# Mutating a minibinder against a DUF2203 family protein

The target was a DUF2203 family protein from a Chloroflexota bacterium.

Target sequence: MPAVDDPSEKLFDKAGADTLLPRLRTLIRSLQEVAASGPAFEGRERLAHAGRSNGSPDAAASVFRAAAEIQAVLEKIAGTGAILRDLATGLCDFPAVREGRPVYLCWRLGEDEVGWWHPRDTGVAGREPL

Starting binder: MSRKQEFFRRLGENFIRNIDEYARILIGRSFEKYRRYMERFARGEDPDEVLEEISKEDKGPTRIAFKAIELLYKGRPEEAERVLRSMLQ

Predicted complex (target, then binder):
Amino acid sequence: MPAVDDPSEKLFDKAGADTLLPRLRTLIRSLQEVAASGPAFEGRERLAHAGRSNGSPDAAASVFRAAAEIQAVLEKIAGTGAILRDLATGLCDFPAVREGRPVYLCWRLGEDEVGWWHPRDTGVAGREPL
Amino acid sequence: MSRKQEFFRRLGENFIRNIDEYARILIGRSFEKYRRYMERFARGEDPDEVLEEISKEDKGPTRIAFKAIELLYKGRPEEAERVLRSMLQ
């Protein structure tokens, strides 16, 4: 059994990580849509008219709802075992072991498959082809 | 009942009215955590006490949400928006 830094950490090989990509694409893109549309305050026009809904419980409920939706998607991504590093690019790392050493497999939106890896201490800048 | 107390009481009541929706959105431990704070608000507990507990005990999204909500109560919606967006950073 290859050594790992965290015994509870799910370890991936390329095939296992590739099976997650359809789900990760869906989840990451839904989170990008939330980010692009801005906070889901009740009535976006109300927020644009600053002061009119100041202190409104309906606006507060909308803020809480937006936070809950964001939290839910983040928890679903984390539940796969993948690590979302950057929302804008969709960069994800997958804990793995390579030649007895803990590494990350690496993928981002737009790539057809998990095709990269990097040492855990160099990050994406040091990524190399599988 | 103070104006702040009424504001947060209504927020808590909104959560409770929609509890089935929130139970579907939020998973397990997160749902229970949010539910407990919202019930305290809905009961009319002192909002400053509840908010203080949130700020000390929760380092994640719940803290960010309630920070943004407090800014809305204070009439600072642009700041509330920036705080909420920080969840995605």

All structures and binding effects described here came from a prediction model, and none was measured in a laboratory.

## Round 1: P61G and A65L

Both mutations fell in the binder's helix 4, where P61 rested against target Q71 and A65 grazed target V63, F64 and A67. Predicted binding hardly changed, and the starting design remained the running best. L65 reached target F64, A67 and A68, while G61 nearly let go of Q71, so gain and loss may have cancelled.

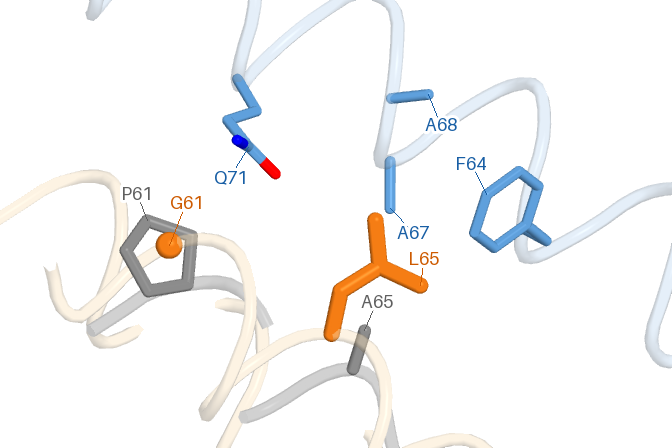
A65L and P61G near target F64, A67, A68 and Q71, with old side chains gray, new ones orange and target residues blue. Dashes in these pictures mark polar contacts in a single prediction; some don't hold up in repeat predictions, and the text doesn't count them.

## Round 2: F7V, L72I and M87S

F7, in helix 1, covered target G55, S56, P57 and A60. L72, in helix 4, met target A59 and V63 and made a backbone hydrogen bond to G55, while M87, in helix 5, lay against target A67 and I70. The mutations were predicted to weaken binding and were dropped. V7 and I72 kept only glancing contacts and S87 none that lasted, probably because shorter or differently branched side chains could not reach these surfaces.

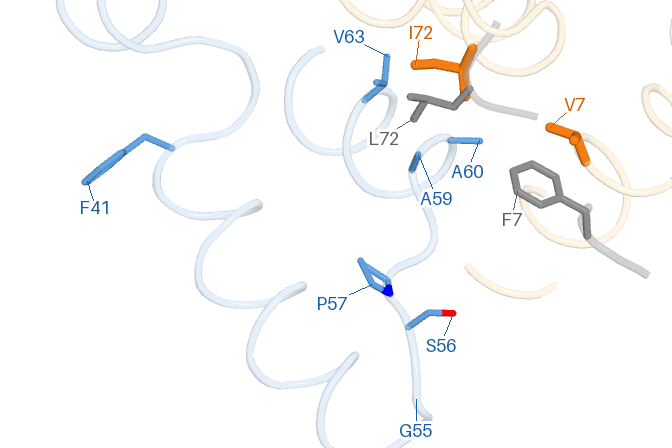
L72I and F7V with target F41, G55, S56, P57, A59, A60 and V63.

## Round 3: F7L and E81R

Leucine replaced the ring over target G55–P57 and A60, and arginine replaced a helix 5 glutamate that skimmed target P39 and F41. The model predicted much weaker binding, so neither was kept. R81 settled against target F41, but L7 only brushed A60. Either the lost ring or the charge reversal could have been responsible.

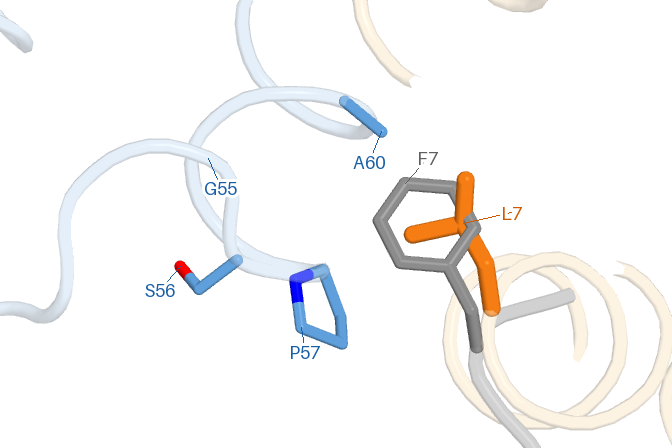
F7L beside target G55, S56, P57 and A60.

## Round 4: R10Y, Y22S and E78A

In helix 1, R10 touched target P57 and Y22 leaned on target F64 and R65, while E78 in helix 5 had no stable partner. Binding was predicted to weaken sharply, and the variant was discarded. The model could not place it reliably, leaving no new contacts to interpret. Removing the tyrosine ring was a plausible but untested cause.

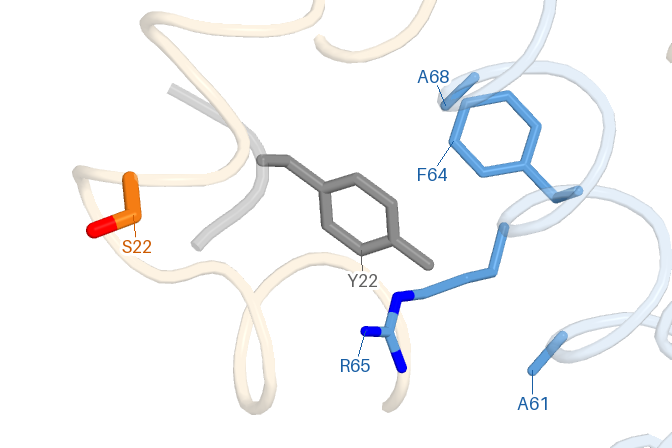
Y22S near target A61, F64, R65 and A68, with the variant laid onto the earlier design's pose.

## Round 5: R10A and L11F

These helix 1 neighbours touched target P57 (R10) and target A60 and A61 (L11). The pair left predicted binding about the same and was not adopted. A10 still met P57, suggesting that arginine's charge was dispensable there. F11 kept both alanines and added target F64, without evident net benefit.

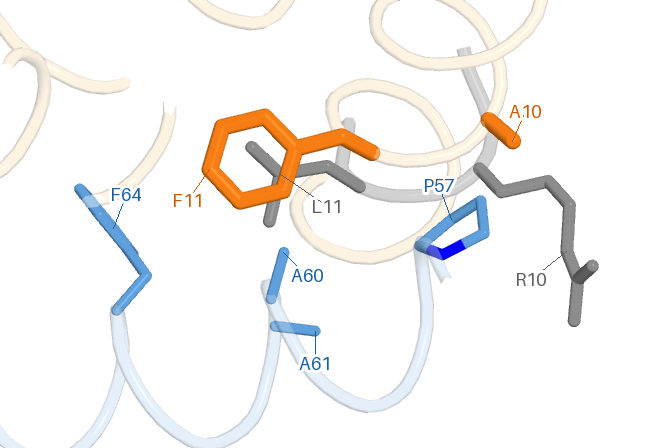
L11F and R10A with target P57, A60, A61 and F64.

## Round 6: F7L, A80S and E81Q

F7, over the target's G55–P57 stretch, was changed along with two helix 5 residues: A80, which had no steady partner, and E81, at the edge of target P39 and F41. No real change in binding was predicted, and the running best stood. L7 held target S56 and P57, S80 stayed free, and Q81 lay against target F41 and hydrogen-bonded to its backbone. That bond may have offset the smaller side chain at 7, and F7L evidently did not always bring round 3's penalty.

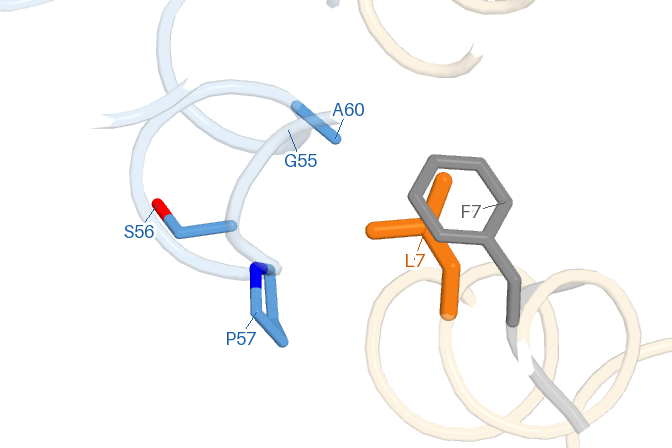
F7L with target G55, S56, P57 and A60.

## Round 7: N14D, I27R and T62I

N14 in helix 1 touched target A61, I27 in a loop grazed target E75, and T62 in helix 4 made no lasting contact. The trio was predicted to strengthen binding and became the running best.

D14 kept A61, and R27 had no steady partner. I62, however, nestled against target F64, A67, A68 and Q71, with a backbone hydrogen bond to Q71, and neighbouring P61 gained target A67, I70 and L74. Alanines leave room on a helix face for a hydrophobic side chain, making T62I the likeliest contributor, although it was never tested alone.

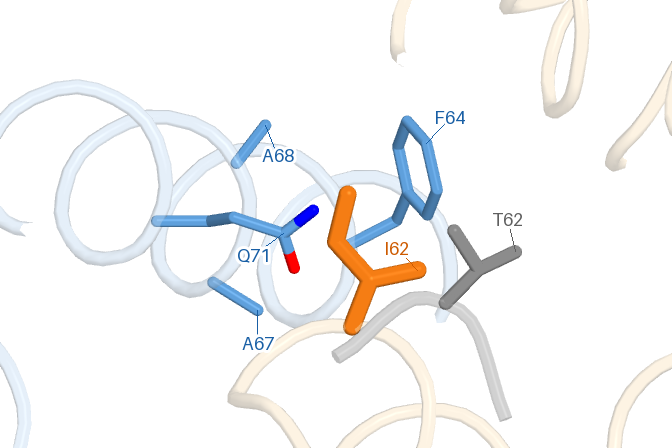
T62I among target F64, A67, A68 and Q71.

## Round 8: P77R and L84N

In the new running best, these helix 5 residues touched target G51 (P77) and V63 (L84). Predicted binding strengthened, and both mutations were carried forward. R77 and N84 met target F41, as did the binder's L72, A80 and E81, while contacts with target L47 were lost. The gain seemed to come from gathering several side chains around one aromatic ring, though the two mutations' shares were unresolved.

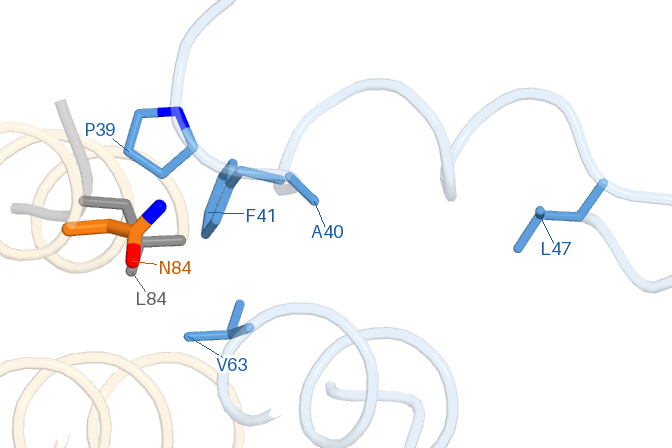
L84N near target P39, A40, F41, L47 and V63.

## Round 9: S30Q and A65I

S30 in helix 2 hydrogen-bonded to target E75, and A65 lightly touched target V63 and A67. A large loss of binding was predicted, and the pair was rejected. Q30 bonded to target Q71 instead, I65 pressed on target F64 and A67, and P61 lost the contacts gained in round 7. Leucine had been tolerated at 65 earlier, so isoleucine's shape, crowding beside I62 or the switched hydrogen bond might have been at fault.

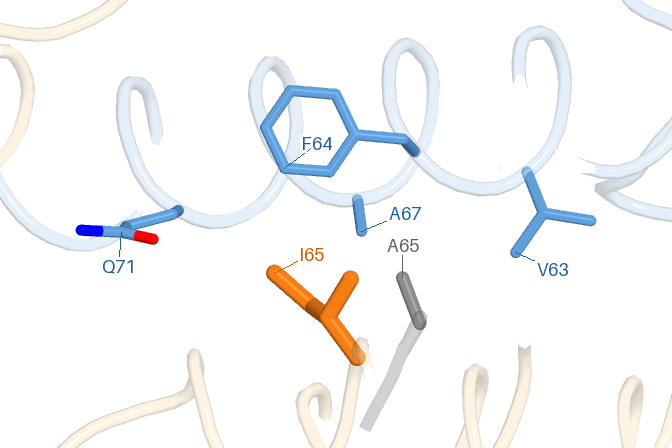
A65I with target V63, F64, A67 and Q71.

## Round 10: F7L, M38F and A80S

F7 still covered target G55–P57 and A60, M38 in helix 2 touched target F64, and A80 now met target F41. Together the mutations were predicted to weaken binding, and none was retained. F38 kept F64, but L7 only skimmed G55 and S80 lost F41. Unlike in round 6, A80 had a contact to lose, which may explain the difference.

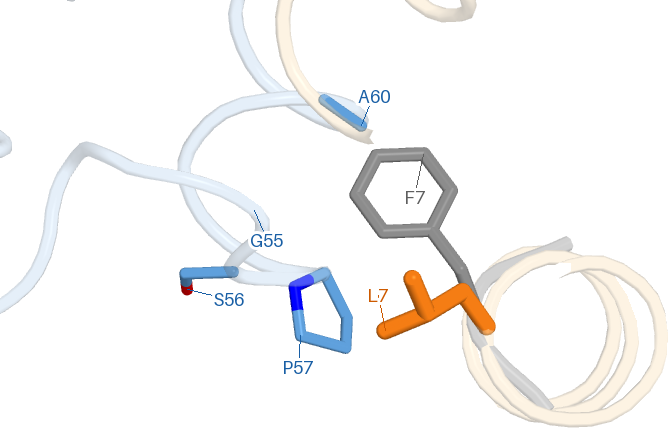
F7L next to target G55, S56, P57 and A60.

## Round 11: R3T and A80I

R3, at the start of helix 1, had no persistent contact, whereas A80 sat against target F41. Predicted binding fell steeply, so the running best stayed. No trustworthy pose emerged. Isoleucine may have been too bulky beside F41, though an effect of R3T could not be excluded.

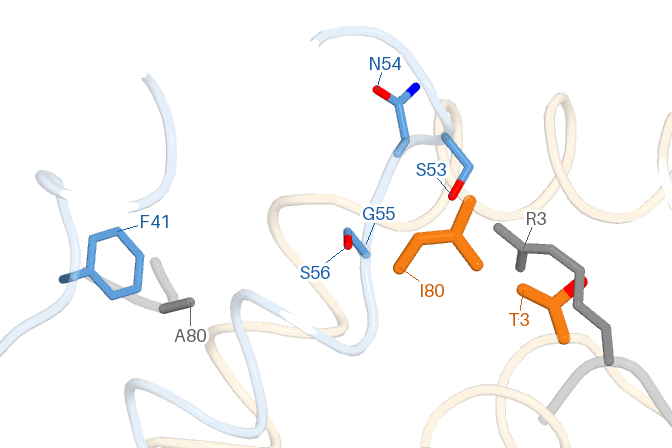
A80I and R3T with target F41 and S53–S56, the variant laid onto the earlier design's pose.

## Round 12: I62F, L72Y and R77P

I62 occupied the patch around target F64, A67, A68 and Q71. L72 touched target F41 and A59, and R77 also met F41. Weaker binding was predicted, and the variant was set aside. F62 kept its neighbours but lost the backbone hydrogen bond. Y72 moved to target V63, and positions 77, 80 and 81 released F41, so dismantling that cluster probably contributed.

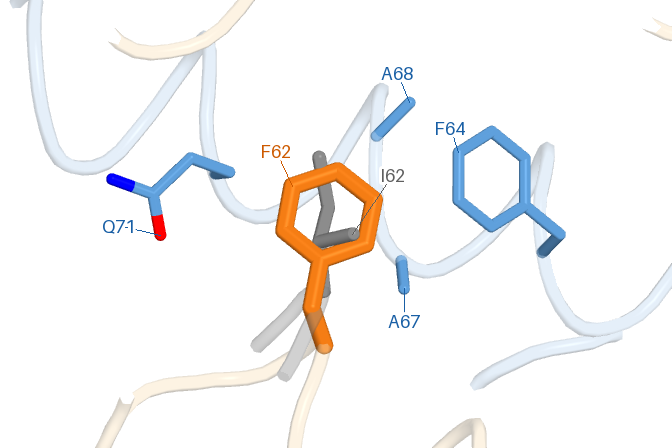
I62F against target F64, A67, A68 and Q71.

## Round 13: L26V, P61G and N84L

L26 in helix 1 touched target A68, P61 spanned target A67, I70, Q71 and L74, and N84 met target F41. This combination was predicted to weaken binding greatly and was abandoned. V26 kept A68, and L84 kept F41 while adding target A67. G61 retained only a trace of contact with Q71, and I62 lost target F64. Proline had more to lose than in round 1, making it the leading suspect.

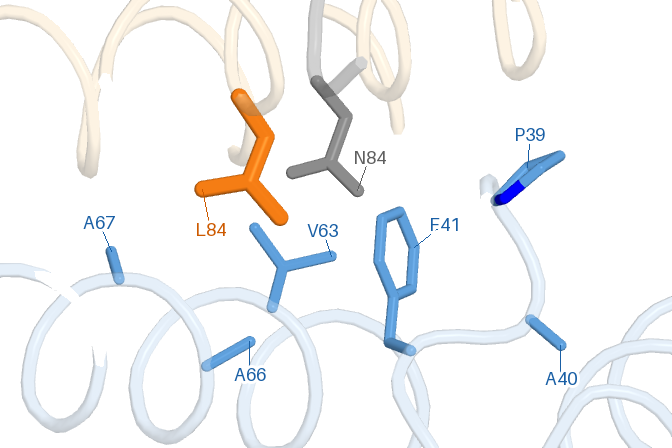
N84L near target P39, A40, F41, V63, A66 and A67.

## Round 14: E21D, E81W and L88F

E21 in helix 1 formed a salt bridge with target R65, and E81 touched target F41. L88, at the end of helix 5, fitted among target V34, A35, I70 and L87. The prediction was for weaker binding, and the running best held. D21 preserved the salt bridge, but F88 lost target L87. W81 turned to target E42 and E45, and positions 72, 77 and 80 left F41, suggesting that tryptophan disturbed the cluster.

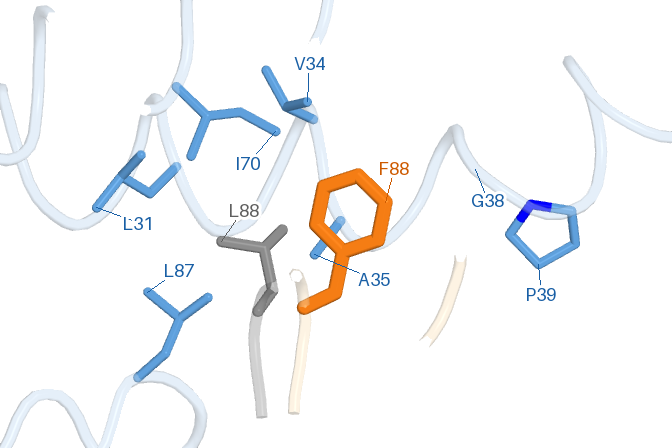
L88F among target L31, V34, A35, G38, P39, I70 and L87.

## Round 15: L11G and D14W

L11 rested on target A60 and A61, and D14 on A61. Binding was predicted to become far weaker, and both mutations were dropped. The binder adopted a different pose, with G11 scarcely engaged and W14 against target A61, F64 and R65. Removing one side chain and greatly enlarging its neighbour probably upset the seating of helix 1.

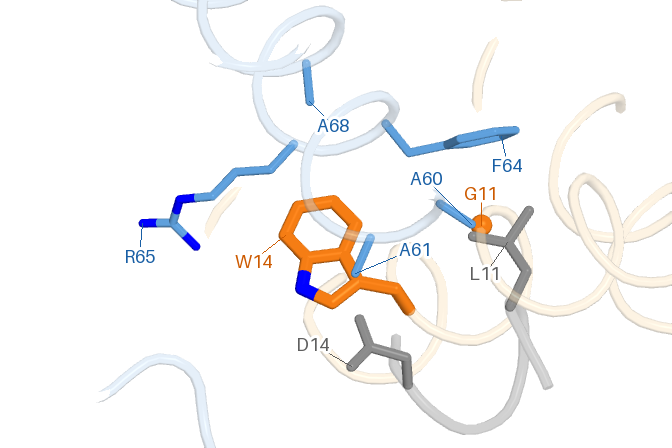
D14W and L11G with target A60, A61, F64, R65 and A68.

## Round 16: F7M and L11V

Together, F7 and L11 covered target G55–P57, A60 and A61. Their replacement was predicted to weaken binding severely and went no further. M7 kept only A60, which V11 merely grazed. A flexible methionine and a short valine apparently covered this shallow surface poorly.

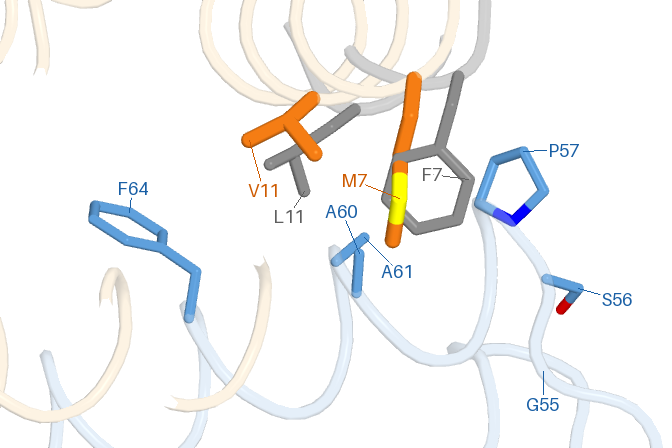
F7M and L11V over target G55, S56, P57, A60, A61 and F64.

## Round 17: R77Y and L88F

R77 flanked target F41, and L88 sat among target V34, A35, I70 and L87. The two aromatic replacements weakened predicted binding and were not kept. Y77 left F41 for faint contacts with target G51, S53 and G55, and F88 again lost target L87. Neither ring seemed to fit as well as the side chain it replaced.

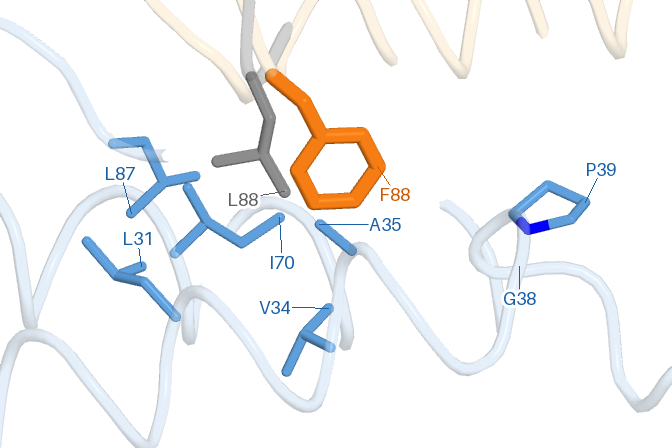
L88F with target L31, V34, A35, G38, P39, I70 and L87.

## Round 18: L11Y, D14N and E81M

L11 touched target A60 and A61, D14 touched A61, and E81 lay against target F41. The model predicted a major loss of binding, leaving the running best in place. Y11 made the contacts F11 had made in round 5, and N14 only brushed target D58 and A61. M81 shifted to target E42, while R77 and A80 lost F41. Disruption of that cluster was again a plausible cause, though tyrosine's hydroxyl or the lost charge at 14 might also have mattered.

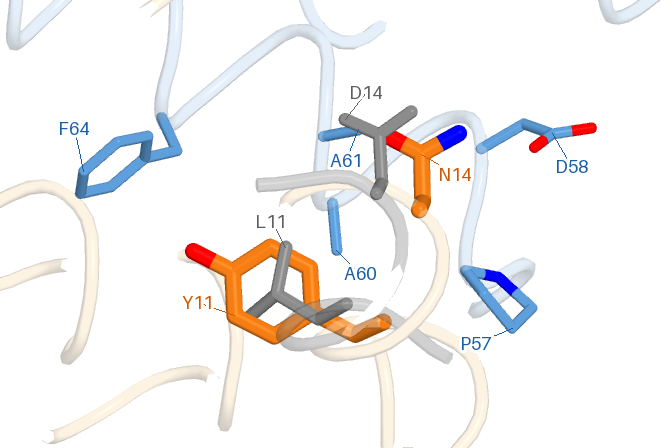
L11Y and D14N near target P57, D58, A60, A61 and F64.

## Round 19: A65W, A80M and N84D

A65 skimmed target V63 and A67, while A80 and N84 both met target F41. Much weaker binding was predicted, and the variant was rejected. The pose changed: W65 reached target A67, I70 and L74, M80 moved to target R46, and D84 had no stable partner. The added bulk probably could not fit the earlier arrangement.

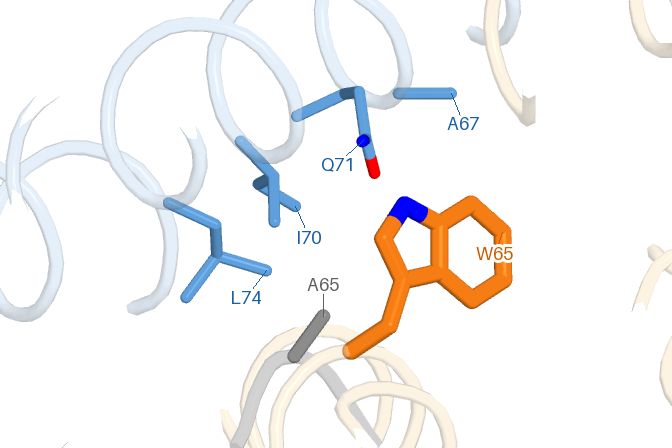
A65W with target A67, I70, Q71 and L74, the old binder laid onto the new pose.

## The best design

The round 8 design was the best overall, carrying N14D, I27R, T62I, P77R and L84N. It was predicted to bind far more strongly than the start, with a confidently modelled interface.

Final sequence: MSRKQEFFRRLGEDFIRNIDEYARILRGRSFEKYRRYMERFARGEDPDEVLEEISKEDKGPIRIAFKAIELLYKGRREEAERVNRSMLQ

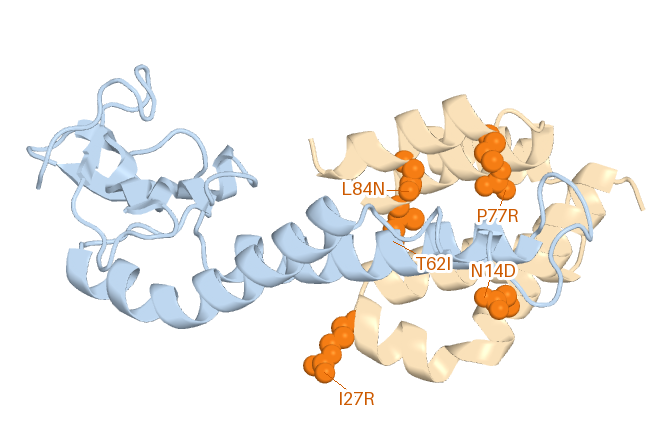
The final complex, with the target pale blue, the binder pale orange and side chains that differ from the start as orange spheres.

## What this target wants

Because mutations came in groups, individual preferences remained inferences. The predictions favored hydrophobic cover along the target's alanine-rich helix. The binder's F15, Y22, M38, I62, F66 and I69 surrounded target F64, with proline at 61 and isoleucine at 62 extending the contact towards target Q71 and L74. Phenylalanine at 7 and leucine or phenylalanine at 11 suited the surface around target P57 and A60, while M87 and L88 covered target I70. At the edges, an acidic residue at 21 paired with target R65, and serine at 30 with target E75.

The predictions also favored enclosing target F41 with the binder's L72, R77, A80, E81 and N84, several of them polar residues that can lay their carbon atoms against a ring. They disfavored combinations that shrank 11 or 22, removed P61 once it was fully engaged, put isoleucine or tryptophan at 65, enlarged A80, placed a ring at 88, or drew helix 5 away from target F41.